# A minibinder against a Pseudomonas RES domain-containing protein

The binder covers a largely helical surface of a RES domain-containing protein from Pseudomonas, where leucine and isoleucine side chains lie among lysines, glutamates, threonines and a histidine. The 93-residue minibinder meets this surface with its third and fourth helices.

Target sequence: MSKSFVRLDTFLSNDKKHIFSRCQFVFPSTTIGDYNQTTLTNTLIVAFEDLTTRLNKYHLKKCTLKNINTELPLLISHNIRNSCLPIGVESFDGDQAAFFLIEHEEKIALKPWNSNSITLENLSLLKFKHEIIITTEKLKKQKTFLTNHSST

Starting binder: SKYKNVDDMTLEDLQKELGLTEEDLKEIASKQGLNYEKVKGPIYEILKIIFQEFEILEKLEGEQDPESVRVVAKFELRMFLKPLAEKKEKENQ

Co-folded model of the target and the binder:
Amino acid sequence: MSKSFVRLDTFLSNDKKHIFSRCQFVFPSTTIGDYNQTTLTNTLIVAFEDLTTRLNKYHLKKCTLKNINTELPLLISHNIRNSCLPIGVESFDGDQAAFFLIEHEEKIALKPWNSNSITLENLSLLKFKHEIIITTEKLKKQKTFLTNHSST
Amino acid sequence: SKYKNVDDMTLEDLQKELGLTEEDLKEIASKQGLNYEKVKGPIYEILKIIFQEFEILEKLEGEQDPESVRVVAKFELRMFLKPLAEKKEKENQ
């Protein structure tokens, strides 16, 4: 079984009326997302489904190593929907991530909101999309399980 | 290699490769209010695309976990079936 970059926890609210999740992306060089932020599980599911839709028509922009520090912020400031992060999820507010072609290879460029530096990871867009899909279905299963067992 | 044009594969071939049963396909269509027999064409088109995604990943990373293949295939079929079926229906009107 290959390991996922998605760190995830899903749980009932204290009054057992709501189902919450917290989520973070963990890469070898950095993490993206604030794992201390929680959100309704349904909100995260919707955001991941929107992300998958955007990934299915994602344009891989060519970039150089020298230009990435300029190109990533510019791409996101032009249109937040160019981001490969969930939109509308507080955990990811201010974080930037996008896929580029650099030296003929697909790479994800990552900039946590509290960092001035951008890191690159070797990860294909297809693999990223598939992991987002797998996580989405895991969230749905966890929500269903907690819904069915919330009365004890 | 024995791989050939994806267009040479039948719907049944694609189902086998993606781990999808006919029951899976019928359930997905029914839950979206679609007539399965009328949308087998759109299903076939979508499953070809999904299979090609996994061929790309196998070339890059090697063999994919069969459970992950099934999960992704069901998700993507669910995502694209109704829009494609509605597009095809409008083209026939």

All structures and binding outcomes here are computed predictions, not experimental measurements. Each trial is compared with the parent sequence, the best design up to that point.

## Helix 3 at position 53

Problem: What happens when binder Glu53, in helix 3, changes to Arg?

Solution: The variant ranks far lower and is set aside. Glu53 rests against target Leu126, forms a salt bridge with target Lys129 and hydrogen-bonds to target His130. With Arg, no reliable binding arrangement emerges. A positive charge facing the lysine is a plausible cause.

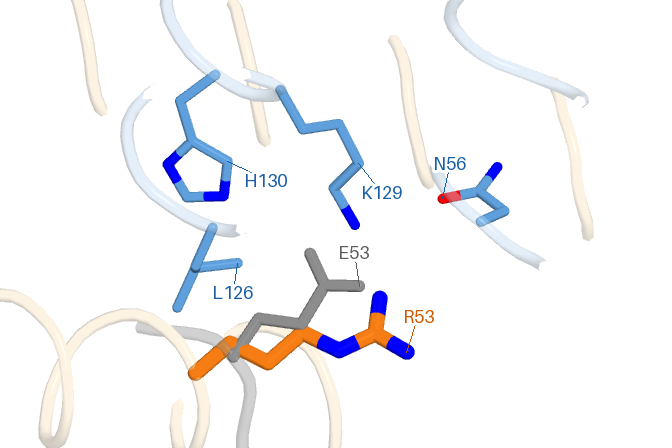
Binder Glu53 to Arg, with the old side chain gray, the new one orange, and target Asn56, Leu126, Lys129 and His130 blue. These views use one predicted model apiece and draw its polar contacts as dashes; only those that persist from model to model count as bonds in the text.

Problem: How does Glu53 to Asp, which keeps the negative charge, compare?

Solution: Predicted affinity is again much lower, and the binder cannot be placed with confidence. Asp is one methylene shorter, so reaching target Lys129 and His130 may require length as well as charge. Glu53 stays.

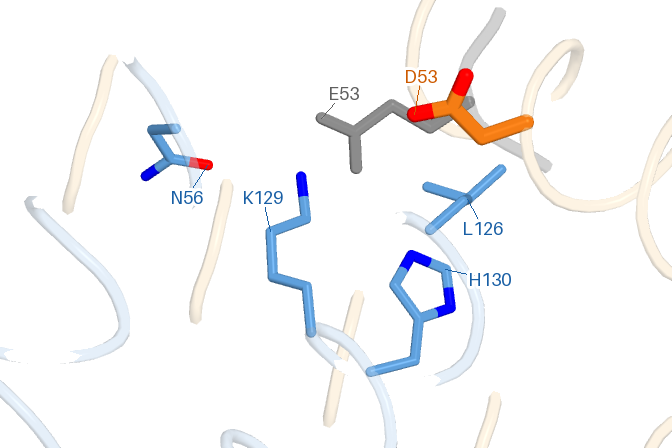
Binder Glu53 to Asp, with target Asn56, Leu126, Lys129 and His130.

## The rim of the interface and beyond

Problem: What follows from Glu45 to Ala, earlier in the binder's helix 3?

Solution: The substitution is predicted to be beneficial and enters the parent sequence. Neither side chain makes lasting contact with the target, although binder Arg78 gains a salt bridge to target Glu49. The effect is presumably indirect, since contacts at position 45 do not explain it.

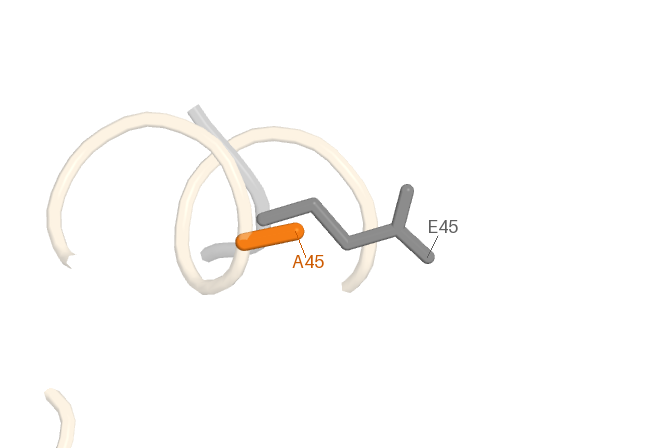
Binder Glu45 to Ala, with no target residue near enough to draw.

Problem: What about Lys31 to Glu in binder helix 2, together with Ser68 to Ile in helix 4?

Solution: This is a better predicted binder, and both substitutions are carried forward. Position 31 has no stable target contact before or after. Ser68 only grazes target Ile134, whereas the larger, nonpolar Ile68 packs against it. Meanwhile, binder Phe75 and Arg78 lose contact with target Glu49, and Arg78 no longer sits near the like charge of target Lys140. The hydrophobic packing could help, but neither substitution is tested alone, so neither can take the credit.

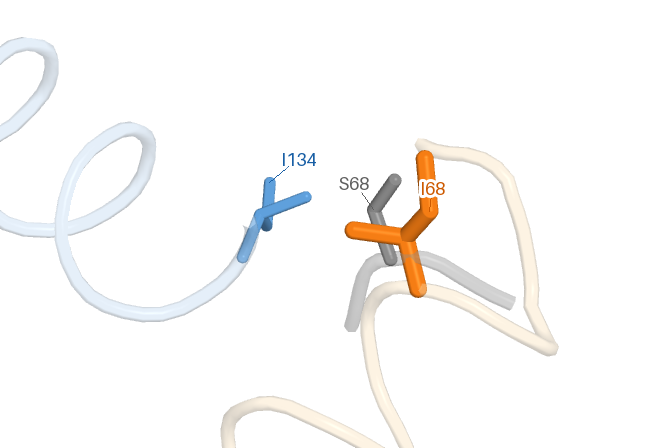
Binder Ser68 to Ile, with target Ile134.

## The face formed by helices 3 and 4

Problem: How does the binder fare with Phe54 to Tyr in helix 3 and Phe75 to Val in helix 4?

Solution: It ranks lower, and the pair is dropped. Tyr54 keeps the packing against target His130 and adds a hydrogen bond to it. Phe75 spans target Thr52, Ile133, Thr136 and Glu137, while the smaller Val loses the threonines. That loss may matter, but this trial cannot separate the substitutions.

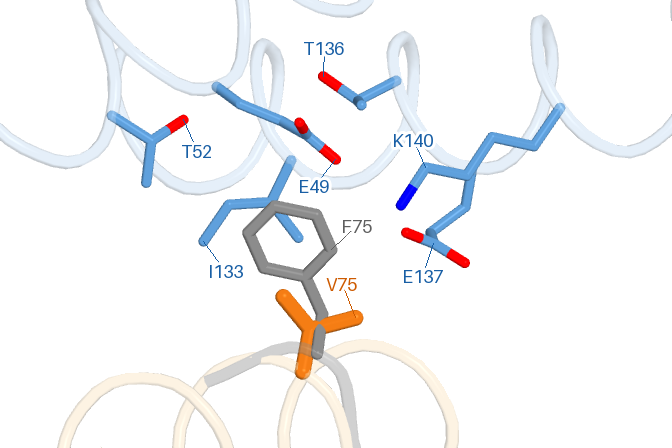
Binder Phe75 to Val, with target residues including Thr52, Ile133, Thr136 and Glu137.

Problem: What if binder Glu53 to Val is paired with Phe75 to Tyr?

Solution: The pair is predicted to be strongly deleterious and is not kept. No dependable complex is modelled, so the new contacts are unknown. Val cannot supply the polar bonds to target Lys129 and His130, and Tyr75 cannot be judged separately.

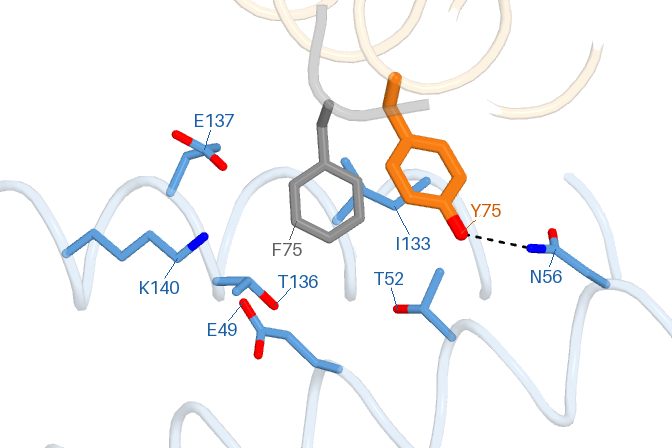
Binder Phe75 to Tyr, with target residues including Thr52, Asn56, Ile133, Thr136 and Glu137.

Problem: What comes of Glu53 to Leu with Glu61 to Leu, both in binder helix 3?

Solution: The result is a much poorer predicted binder, and the parent sequence stands. Glu53 pairs with target Lys129, and Glu61 with target Lys127. Leucines can form neither salt bridge, which may be why the variant finds no convincing position on the target.

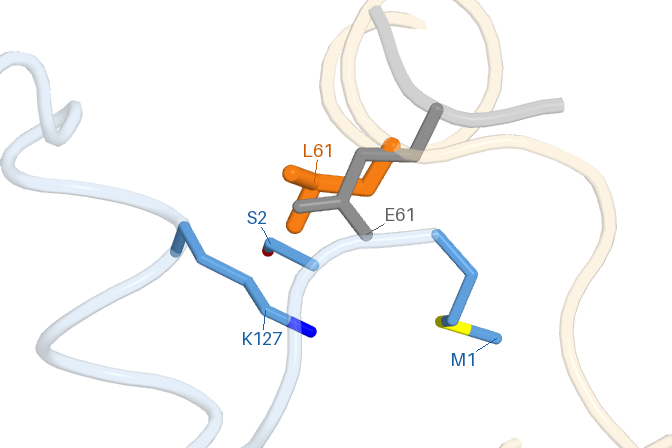
Binder Glu61 to Leu, overlaid on the parent's pose, with target Met1, Ser2 and Lys127.

Problem: In binder helix 4, what is the effect of Val72 to Leu with Glu76 to Ile?

Solution: Predicted affinity is far lower, and neither is retained. Val72 nestles against target His130, Ile133 and Ile134, while Glu76 touches target Ile133 and forms a salt bridge with target Lys129. The variant's placement is uncertain. Crowding at 72, the missing charge at 76, or both could be responsible.

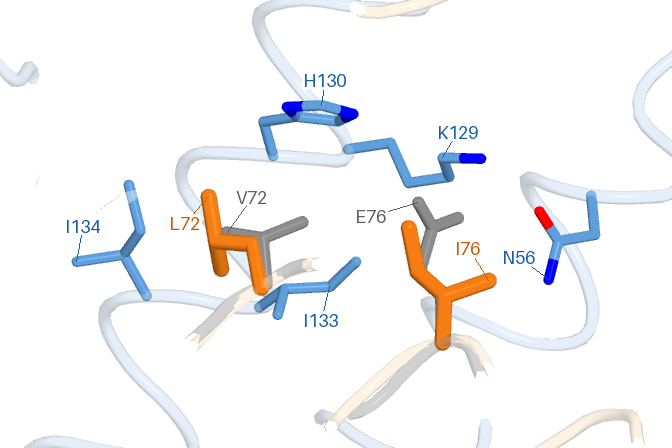
Binder Val72 to Leu and Glu76 to Ile, overlaid on the parent's pose, with target Asn56, Lys129, His130, Ile133 and Ile134.

Problem: What does binder Glu53 to Leu do on its own?

Solution: It ranks far lower and is discarded, again without a trustworthy bound structure. This substitution is therefore damaging even with Glu61 intact. Leu might suit target Leu126, but it offers no polar partner to target Lys129 or His130.

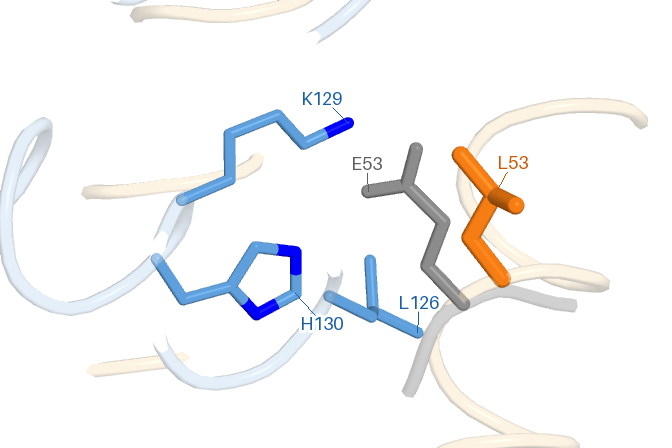
Binder Glu53 to Leu, with target Leu126, Lys129 and His130.

Problem: Where does Val71 to Glu, in binder helix 4, leave the design?

Solution: It is a poorer predicted binder, so Val71 remains. Val lies against target Glu137. The new Glu gains a salt bridge to target Lys141 but brings its negative charge near that same Glu137. Binder Met79 also picks up target Thr53. Repulsion and the lost valine packing seem to outweigh these gains.

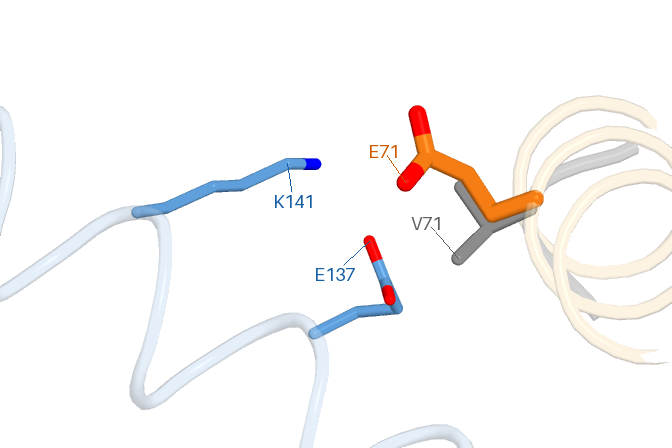
Binder Val71 to Glu, with target Glu137 and Lys141.

Problem: How does the binder respond to Glu53 to Ala?

Solution: The substitution is predicted to be highly deleterious and is left behind. Ala still touches target Leu126, but the bonds to target Lys129 and His130 disappear, and a new hydrogen bond from binder Glu76 to target Asn56 does not compensate. This suggests that Glu53 matters chiefly through its carboxylate, held at a distance Asp cannot match.

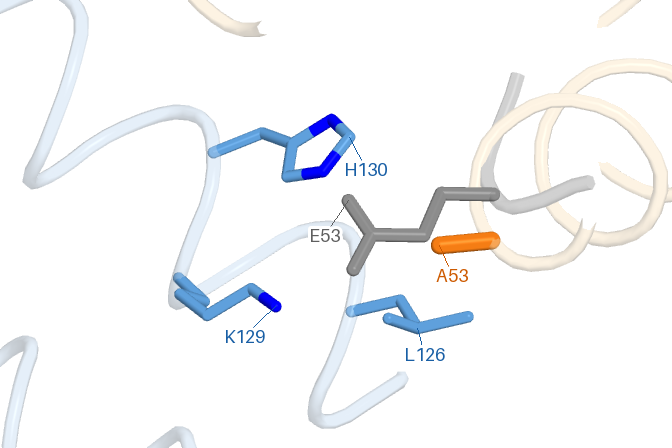
Binder Glu53 to Ala, with target Leu126, Lys129 and His130.

Problem: What results from combining binder Glu53 to Phe with Phe75 to Ile?

Solution: The combination ranks far below the parent sequence, which is kept. No well-defined complex emerges. The substitutions remove both the carboxylate facing target Lys129 and the ring reaching target Thr52 and Thr136, so either or both may contribute.

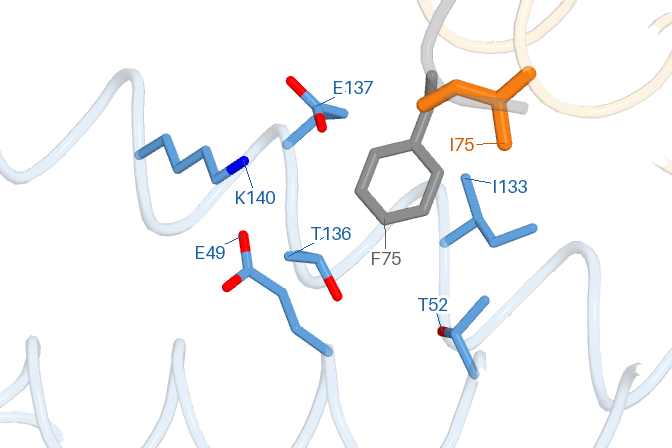
Binder Phe75 to Ile in the paired variant, with target residues including Thr52, Ile133, Thr136 and Glu137.

Problem: And what of binder Phe75 to Ile alone?

Solution: Predicted affinity is much lower, so Phe75 stays. Like Val, Ile holds on to target Ile133 and Glu137 but loses target Thr52 and Thr136. Binder Val71 also parts from target Glu137. A branched aliphatic side chain apparently cannot span this patch as the broad ring does.

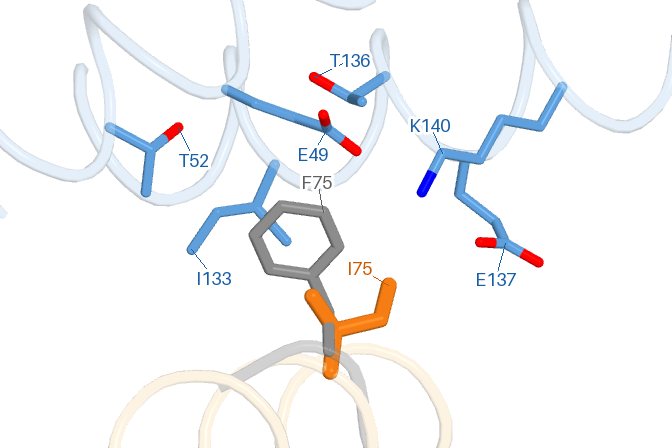
Binder Phe75 to Ile, with target Glu49, Thr52, Ile133, Thr136, Glu137 and Lys140.

## Around target His130

Problem: What does binder Phe54 to Tyr do by itself?

Solution: It gives a far poorer predicted binder and is not adopted. Phe54 leans on target His130, whereas Tyr here has no persistent target contact, and binder Glu53 loses its hydrogen bond to that histidine. Yet alongside Val75, Tyr54 does bond to the histidine, and the drop is smaller. The hydroxyl's effect seems to depend on its surroundings, so substitutions do not simply add up.

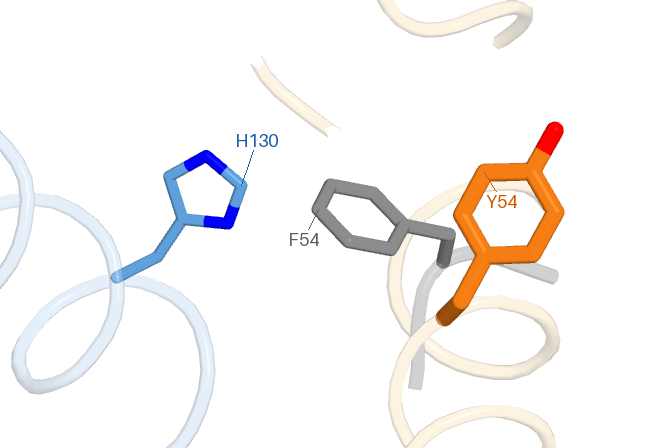
Binder Phe54 to Tyr, with target His130.

Problem: What happens with Val72 to Phe in binder helix 4?

Solution: The variant ranks much lower, and Val72 is retained. Phe still meets target His130 and Ile133 but loses target Ile134. In helix 3, Glu53 loses its hydrogen bond to target His130, Phe54 leaves that histidine, and Leu57 leaves target Lys127. Binder Met79 and Lys82 now touch target Thr53. The bulky ring probably shifts the binder and loosens helix 3.

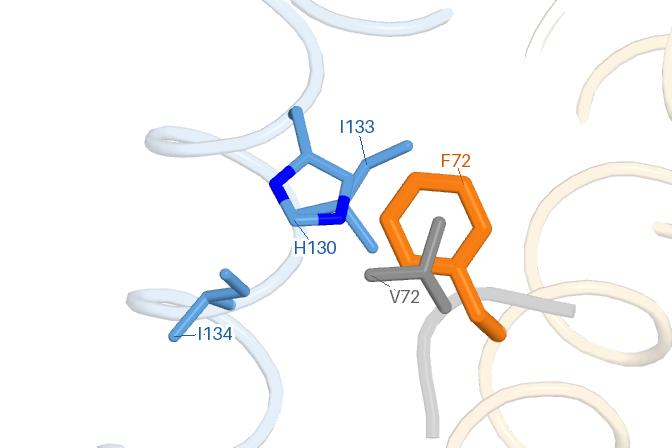
Binder Val72 to Phe, with target His130, Ile133 and Ile134.

## The whole interface

The best design carries Lys31 to Glu, Glu45 to Ala and Ser68 to Ile. It ranks far higher than the starting binder, and its interface is predicted with confidence.

Final binder: SKYKNVDDMTLEDLQKELGLTEEDLKEIASEQGLNYEKVKGPIYAILKIIFQEFEILEKLEGEQDPEIVRVVAKFELRMFLKPLAEKKEKENQ

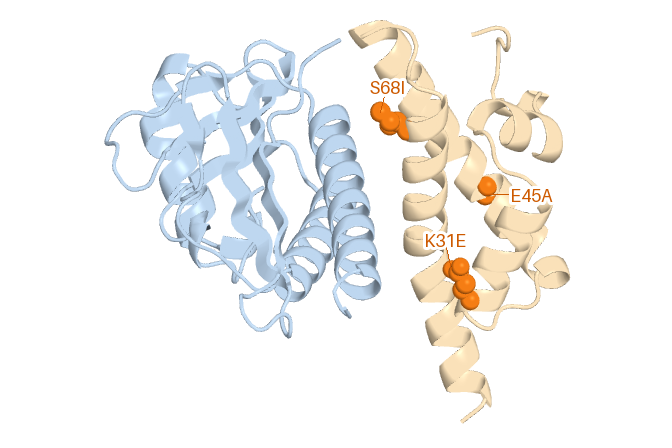
The final complex, with the target pale blue, the binder pale orange, and side chains that differ from the start as orange spheres.

On binder helix 3, the predictions favor Glu53, whose charge and reach suit target Lys129 and His130, and Phe54 beside that histidine. Ile56 and Leu57 cover target Leu126, and Glu61 pairs with target Lys127, although these are not tested individually.

On helix 4, they favor compact, nonpolar Val71 and Val72, with aromatic Phe75 reaching across to target Thr52 and Thr136. Ile68 against target Ile134 and Glu76 against target Lys129 are supported only by paired substitutions. Away from the contact surface, Ala45 is favored, as is Glu31 in company with Ile68.

The predictions argue against shortening, neutralizing or reversing the charge of Glu53, adding a hydroxyl at 54, placing an acid at 71 beside target Glu137, enlarging Val72, or trading the Phe75 ring for a smaller branched side chain.